# Fitting an antibody to a carboxypeptidase regulatory-like domain

The target, a carboxypeptidase regulatory-like domain-containing protein from Sphaerotilaceae, posed a mixed chemical problem. Its site combined hydrophobic strands and proline-rich loops with an exposed aspartate, so a binder had to cover greasy surface while accommodating a negative charge. All structures and binding outcomes here were computed, and none was tested experimentally.

Target: MELQLLRADGSPAADALVSLSDAPVPMPDLAAVADAAGRVSLELPPLPGRFVFNVWLDGRSHELPCHLATPVDRLVLRLPG

Starting antibody Fv: VH: EVQLVESGGGLVQPGGSLRLSCAASGFSISDVVMHWVRQAPGKGLEWVGWIQPVYGMTDYADSVKGRFTISADTSKNTAYLQMNSLRAEDTAVYYCAREIKSIWYWGQGTLVTVSS VL: DIQMTQSPSSLSASVGDRVTITCRASQDIFSFLAWYQQKPGKAPKLLIYSADKLHSGVPSRFSGSGSGTDFTLTISSLQPEDFATYYCQQNFQSPKTFGQGTKVEIK

Modelled complex:
Amino acid sequence: MELQLLRADGSPAADALVSLSDAPVPMPDLAAVADAAGRVSLELPPLPGRFVFNVWLDGRSHELPCHLATPVDRLVLRLPG
Amino acid sequence: EVQLVESGGGLVQPGGSLRLSCAASGFSISDVVMHWVRQAPGKGLEWVGWIQPVYGMTDYADSVKGRFTISADTSKNTAYLQMNSLRAEDTAVYYCAREIKSIWYWGQGTLVTVSS
Amino acid sequence: DIQMTQSPSSLSASVGDRVTITCRASQDIFSFLAWYQQKPGKAPKLLIYSADKLHSGVPSRFSGSGSGTDFTLTISSLQPEDFATYYCQQNFQSPKTFGQGTKVEIK
Repeated sequence: MELQLLRADGSPAADALVSLSDAPVPMPDLAAVADAAGRVSLELPPLPGRFVFNVWLDGRSHELPCHLATPVDRLVLRLPG
Repeated sequence: EVQLVESGGGLVQPGGSLRLSCAASGFSISDVVMHWVRQAPGKGLEWVGWIQPVYGMTDYADSVKGRFTISADTSKNTAYLQMNSLRAEDTAVYYCAREIKSIWYWGQGTLVTVSS
Repeated sequence: DIQMTQSPSSLSASVGDRVTITCRASQDIFSFLAWYQQKPGKAPKLLIYSADKLHSGVPSRFSGSGSGTDFTLTISSLQPEDFATYYCQQNFQSPKTFGQGTKVEIK
């Protein structure tokens, strides 16, 4: 799954650390750093259900719960303002 | 009681194949991630790969990719390591381990010796 | 791949000594670092996960610190059962690599 991370103003969240803190099935620790376009790939299960991402950016941590009704190849996550 | 028991180790010739088993008790492998790690005699620990047993998602170290296959049978509560095209450098004690939220619990290991 | 380098490779110490072992990652692994203890003929035993979190049942004389690339395992007062080999492991990304180990021996 590809994640597109955006700041509250819609600009790319470059260099953000993303980790998976919860998923519909057990997963190993998965973390990656977003590129300059705010993009990161994580090998996630192709499942519907609740995923929780932790995003660390600019000295701040954000918990982003995400409910997927169907499996997706790409997901956009926008940090709160 | 949580227990992991590896089996299937032994002596095998270079180019041969061997299948290791990791039988779990006291928990369901459907609730965890399973890892394989090996340790050559007198050497350090080398991660081999992992499996998510429900969906069969896997990843492997480059040193074994294409030769080793990790699988799981949740009905038997057992993970497997199929080793093909074995080389002398594959000689090691092979451990299985479960992971729950960064916490690994290890089995006792089984010895594989690859020698002509 | 992320290389993990431990220092020292071995040390000699007496019961009651404070022991410090370091681990360096070849890139930022944040706090995705574990410490293991291994005695001869036995499987590794988890001591510390997430860089500084003490695993259940591990004596409080063990502690971990650090983040980013530099990490430390400390044994505040070495006990006879602590003579073993210690490994760090990064759990940030695959392959989940280990340090080469630090052997702690009786002086």

HC and LC denote the antibody's heavy and light chains, and numbering runs sequentially along each chain. Initially, the HC covered the target's Val25 to Pro28 and Leu44, Pro45 and Leu47, while the LC lay against target Leu17, Ala31 and Val33. Both chains met target Asp29. Each round edited the best design so far and was judged against it.

## Round 1

With HC D31L, HC M57I and LC F32K, the antibody was predicted to bind worse. HC Asp31 had only grazed target Pro26, but HC Met57 had packed against target Met27, Leu44 and Pro45, and LC Phe32 against target Asp29 and Ala31. The variant had no reliable pose, leaving the cause unresolved, and was dropped.

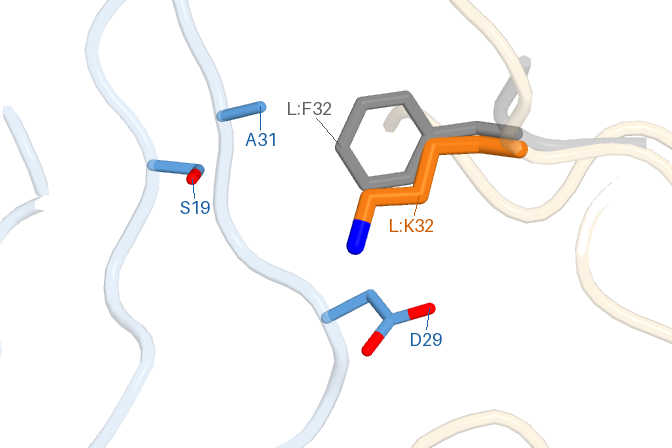
LC F32K near target Ser19, Asp29 and Ala31, with the variant laid onto the earlier pose (old side chain gray, new orange, target residues blue). Dashes in these pictures mark polar contacts in a single prediction; a bond that most other predictions lack is treated as absent in the text.

## Round 2

HC S30T and LC N91D gave a variant predicted to bind worse. HC Ser30 was peripheral, whereas LC Asn91 in CDR-L3 had hydrogen-bonded to target Asp29. Facing carboxylates would plausibly repel, though no dependable pose emerged to show it. The starting design stayed.

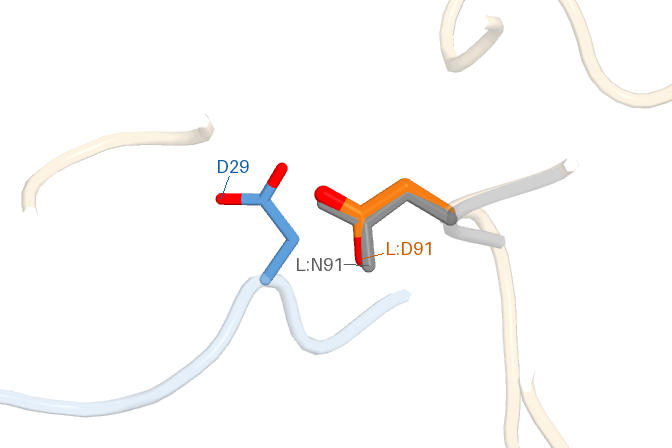
LC N91D beside target Asp29.

## Round 3

LC N91R alone was predicted to bind far better. The asparagine's hydrogen bond to target Asp29 became a salt bridge, suggesting that this spot rewarded a complementary charge. HC Glu99 also gained packing on target Pro28 and a hydrogen bond to the Asp29 backbone, and HC Lys101 bonded to the target's Ser21 backbone. This became the best design so far.

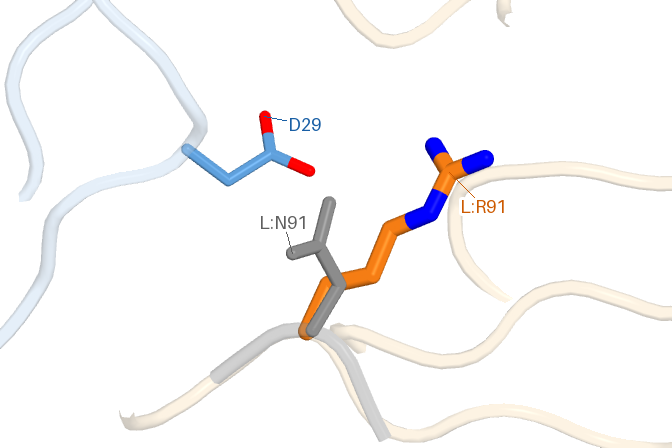
LC N91R beside target Asp29.

## Round 4

LC F32M, in CDR-L1, was predicted to bind worse. Methionine kept the phenylalanine's contact with target Ala31 and added Asp29, while LC Phe30 reached target Trp56. These gains did not explain the decline, and the edit was set aside.

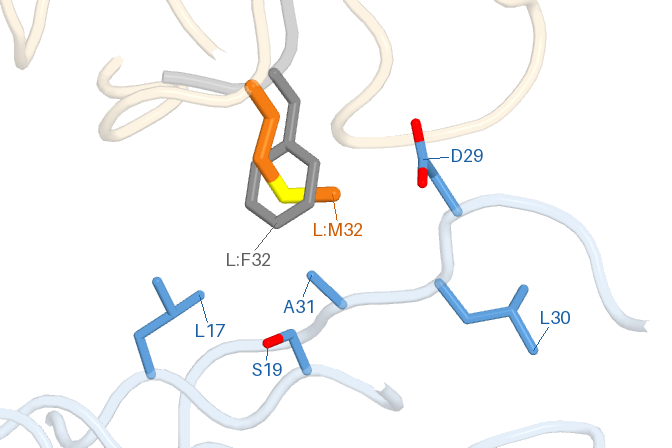
LC F32M among target Leu17, Ser19, Asp29, Leu30 and Ala31.

## Round 5

Combining HC V32Y, LC F32V and LC F92M produced a design predicted to bind worse. HC position 32 remained marginal. LC Met92 preserved packing on target Ala31 and Ala32 and added a backbone hydrogen bond, but LC Val32 only brushed Ala31, perhaps being too short. HC Lys101 also lost its bond to target Ser21. None of the edits was kept.

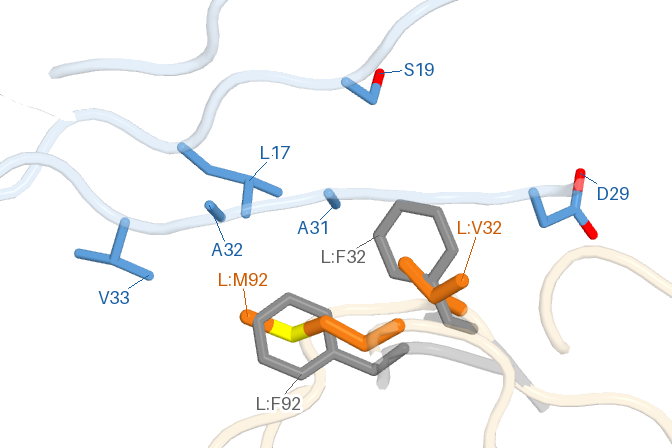
LC F92M and F32V near target Leu17, Asp29, Ala31, Ala32 and Val33.

## Round 6

HC S30G, LC F30Q and LC F92Y together were predicted to bind far worse. HC position 30 still hardly touched the target. LC Gln30 held target Leu17 but lost Val33, and LC Tyr92 held target Ala31 but lost Ala32. HC Lys101 gave up its bonds to target Ser21 and Asp22. Thinner hydrophobic coverage may have contributed, and the round 3 design remained in place.

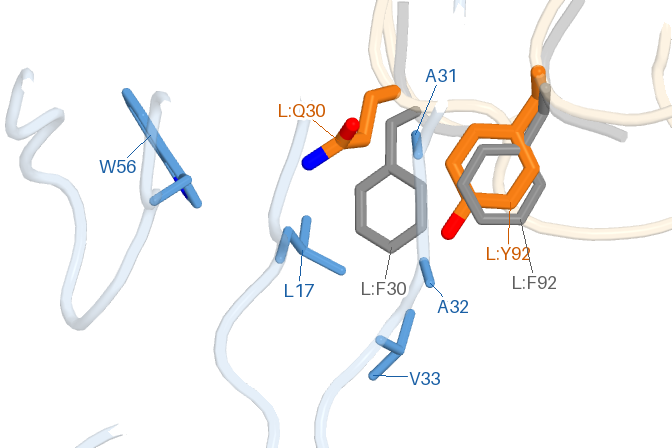
LC F92Y and F30Q near target Leu17, Ala31, Ala32, Val33 and Trp56.

## Round 7

The variant carrying HC V33I, HC E99Y and LC R91I was predicted to bind far worse. HC Val33 had fitted against target Pro26, Met27 and Pro28, and HC Glu99 had bonded to the target's Asp29 backbone. LC Ile91 could not replace arginine's salt bridge. Lost polar partners or crowding were both plausible, but no trustworthy pose was found. The edits were discarded.

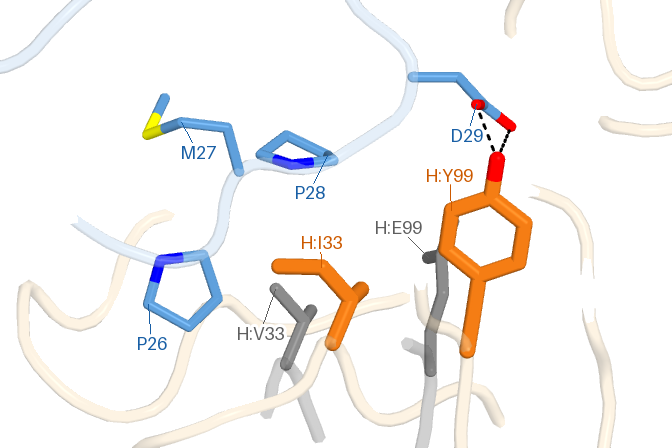
HC V33I and E99Y beside target Pro26, Met27, Pro28 and Asp29.

## Round 8

HC Q52S with LC F30Q was predicted to bind better. HC Ser52 in CDR-H2 gave up packing on target Val25 but kept the hydrogen bond to the Pro26 backbone. Nearby, HC Trp50 gained target Met27 and HC Val54 gained target Pro26, so the smaller side chain may have let the loop settle closer. LC Gln30 again kept target Leu17 without Val33, so that loss alone was unlikely to explain round 6. Both edits were carried forward.

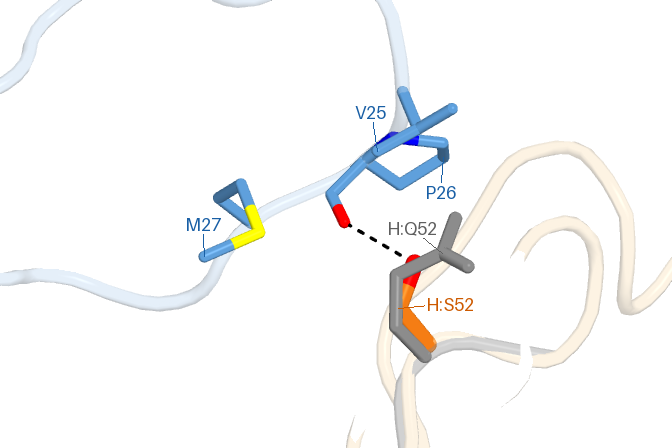
HC Q52S beside target Val25, Pro26 and Met27.

## Round 9

HC I103V and LC F32M left predicted binding about the same. Neither residue at HC 103 steadily touched the target, and LC Met32 covered target Ser19, Asp29 and Ala31 just as phenylalanine now did. The round 8 design was retained.

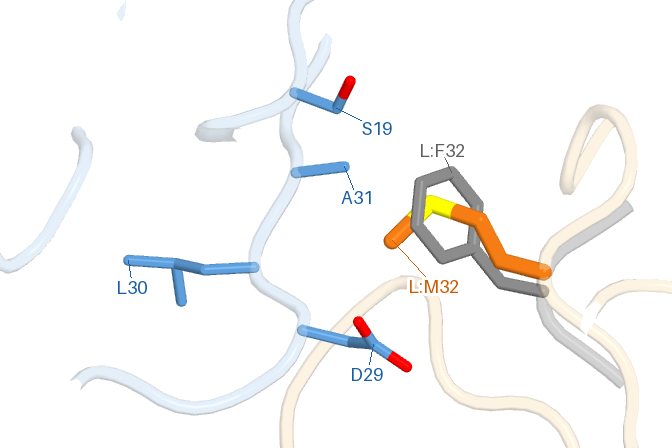
LC F32M among target Ser19, Asp29, Leu30 and Ala31.

## Round 10

After HC I100L, LC Q30L and LC F32M, the antibody was predicted to bind better. HC position 100 made no steady contact before or after, and LC position 32 kept its partners. LC Leu30 added target Trp56 to Leu17, and LC Asp28 also reached that leucine. A nonpolar side chain on this greasy patch was the likeliest benefit, although it was not tested alone. All three edits entered the best design so far.

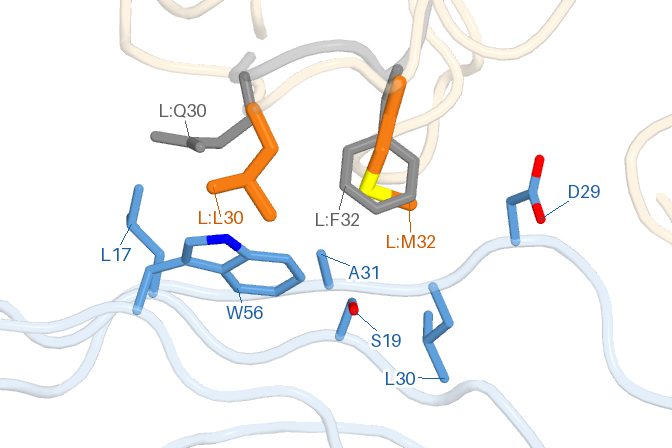
LC F32M and Q30L near target Leu17, Ser19, Asp29, Ala31 and Trp56.

## Round 11

HC Y55V plus LC R91K was predicted to bind about as well. LC Lys91 preserved the salt bridge to target Asp29, suggesting that either cation could serve. HC Val55 kept target Val25 but lost the tyrosine's contacts with Pro45, Pro46 and Leu47, so that edge may have mattered little. Neither edit was adopted.

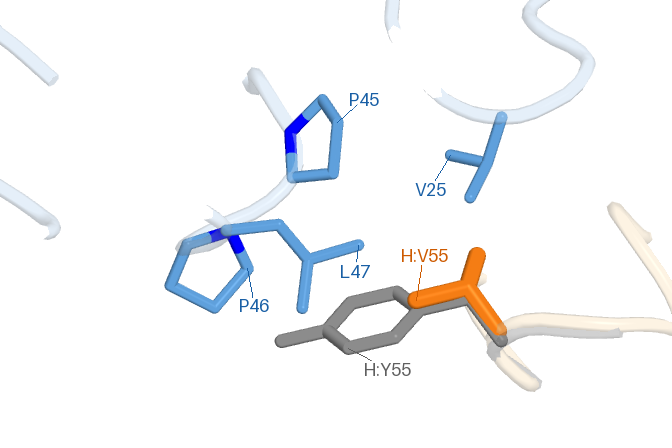
HC Y55V near target Val25, Pro45, Pro46 and Leu47.

## Round 12

HC S52D, LC L30T and LC R91D yielded a variant predicted to bind far worse. HC Ser52's bond to the target's Pro26 backbone, LC Leu30's hydrophobic packing and LC Arg91's salt bridge were all disturbed at once. As in round 2, aspartate at LC 91 came with no credible pose, consistent with repulsion from target Asp29. The round 10 design stayed.

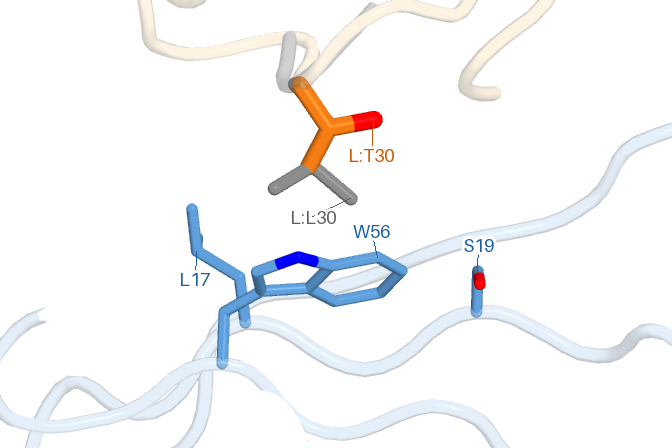
LC L30T near target Leu17, Ser19 and Trp56, with the variant laid onto the earlier pose.

## Round 13

The reversal LC M32F made little difference to predicted binding. Phenylalanine touched target Ser19 and Asp29 but not Ala31, and LC Arg91 lost its salt bridge to Asp29. The contacts did not explain why this cost so little. Methionine was kept.

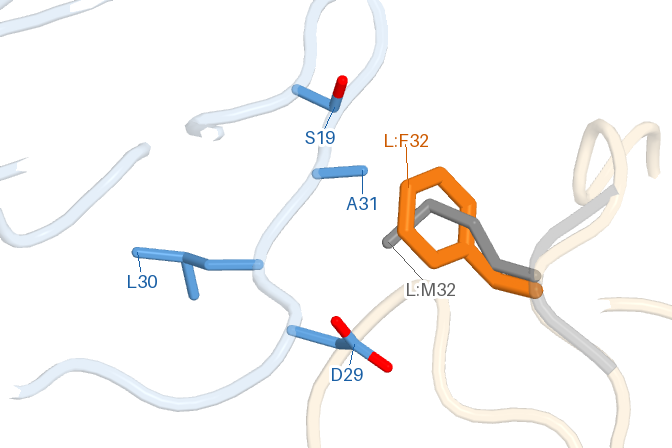
LC M32F among target Ser19, Asp29, Leu30 and Ala31.

## Round 14

With LC L30V and LC F92Q, the design was predicted to bind far worse. The shorter LC Val30 lost target Trp56. LC Gln92 hydrogen-bonded to the target's Ala31 backbone but lacked phenylalanine's packing on Leu17, Ala31, Ala32 and Val33. Uncovering this nonpolar surface probably hurt, and both edits were rejected.

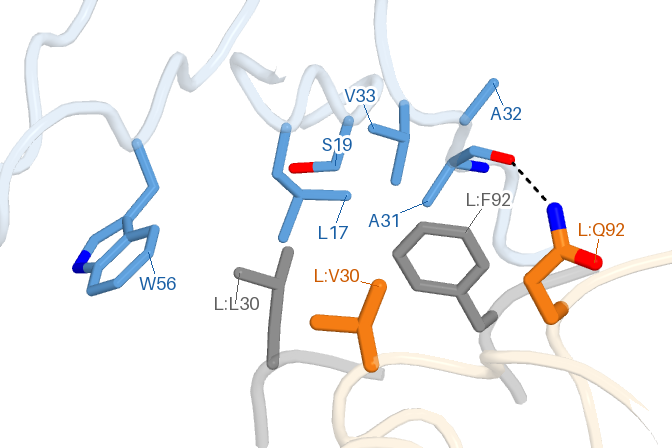
LC F92Q and L30V near target Leu17, Ala31, Ala32, Val33 and Trp56.

## Round 15

HC W50Y, HC S52Q and LC F92Y were together predicted to bind far worse. HC Tyr50 lost target Met27, and although HC Gln52 still bonded to the target's Pro26 backbone, HC Val54 and Tyr55 lost their hold on that loop. LC Tyr92 gained a hydrogen bond to the target's Ala32 backbone but lost Val33. Looser packing in either chain could have been responsible, and the edits were dropped.

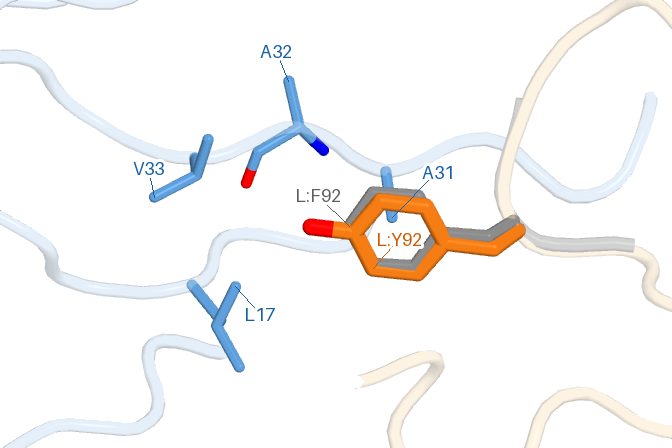
LC F92Y beside target Leu17, Ala31, Ala32 and Val33.

## What this target wants

The best design overall came from round 10. It carried HC Q52S and I100L with LC F30L, F32M and N91R, and was predicted to bind far better than the start, with a confidently modelled interface.

Final design: VH: EVQLVESGGGLVQPGGSLRLSCAASGFSISDVVMHWVRQAPGKGLEWVGWISPVYGMTDYADSVKGRFTISADTSKNTAYLQMNSLRAEDTAVYYCARELKSIWYWGQGTLVTVSS VL: DIQMTQSPSSLSASVGDRVTITCRASQDILSMLAWYQQKPGKAPKLLIYSADKLHSGVPSRFSGSGSGTDFTLTISSLQPEDFATYYCQQRFQSPKTFGQGTKVEIK

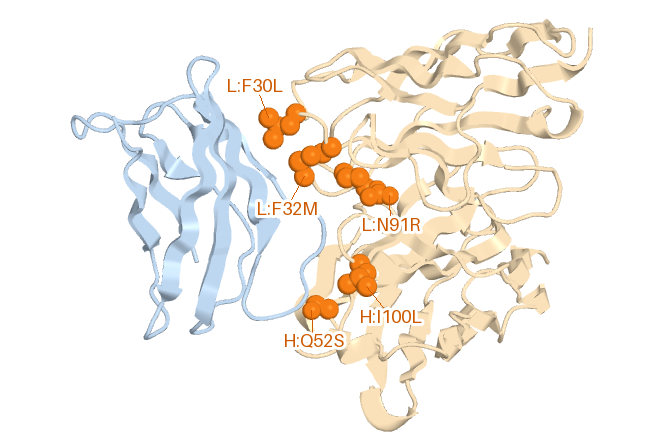
The final complex, with the target pale blue, the binder pale orange and side chains that differ from the start as orange spheres.

The predictions most clearly favored a positive side chain at LC 91, arginine or apparently lysine, facing target Asp29. HC Ser102 bonded to that aspartate too, while HC Glu99 and LC Lys96 held its backbone.

Elsewhere they favored close nonpolar packing: leucine at LC 30 against target Leu17 and Trp56, phenylalanine at LC 92 across target Leu17 and Ala31 to Val33, and methionine or phenylalanine at LC 32, depending on context. HC Val33, Trp50, Val54 and Met57 covered the target's Val25 to Pro28 loop, alongside a small hydrogen-bonding serine at HC 52.

The predictions argued against aspartate or isoleucine at LC 91, shortening LC 30 and replacing LC Phe92. Each was tried only alongside other edits, so these warnings are less certain than the predicted benefit of LC Arg91.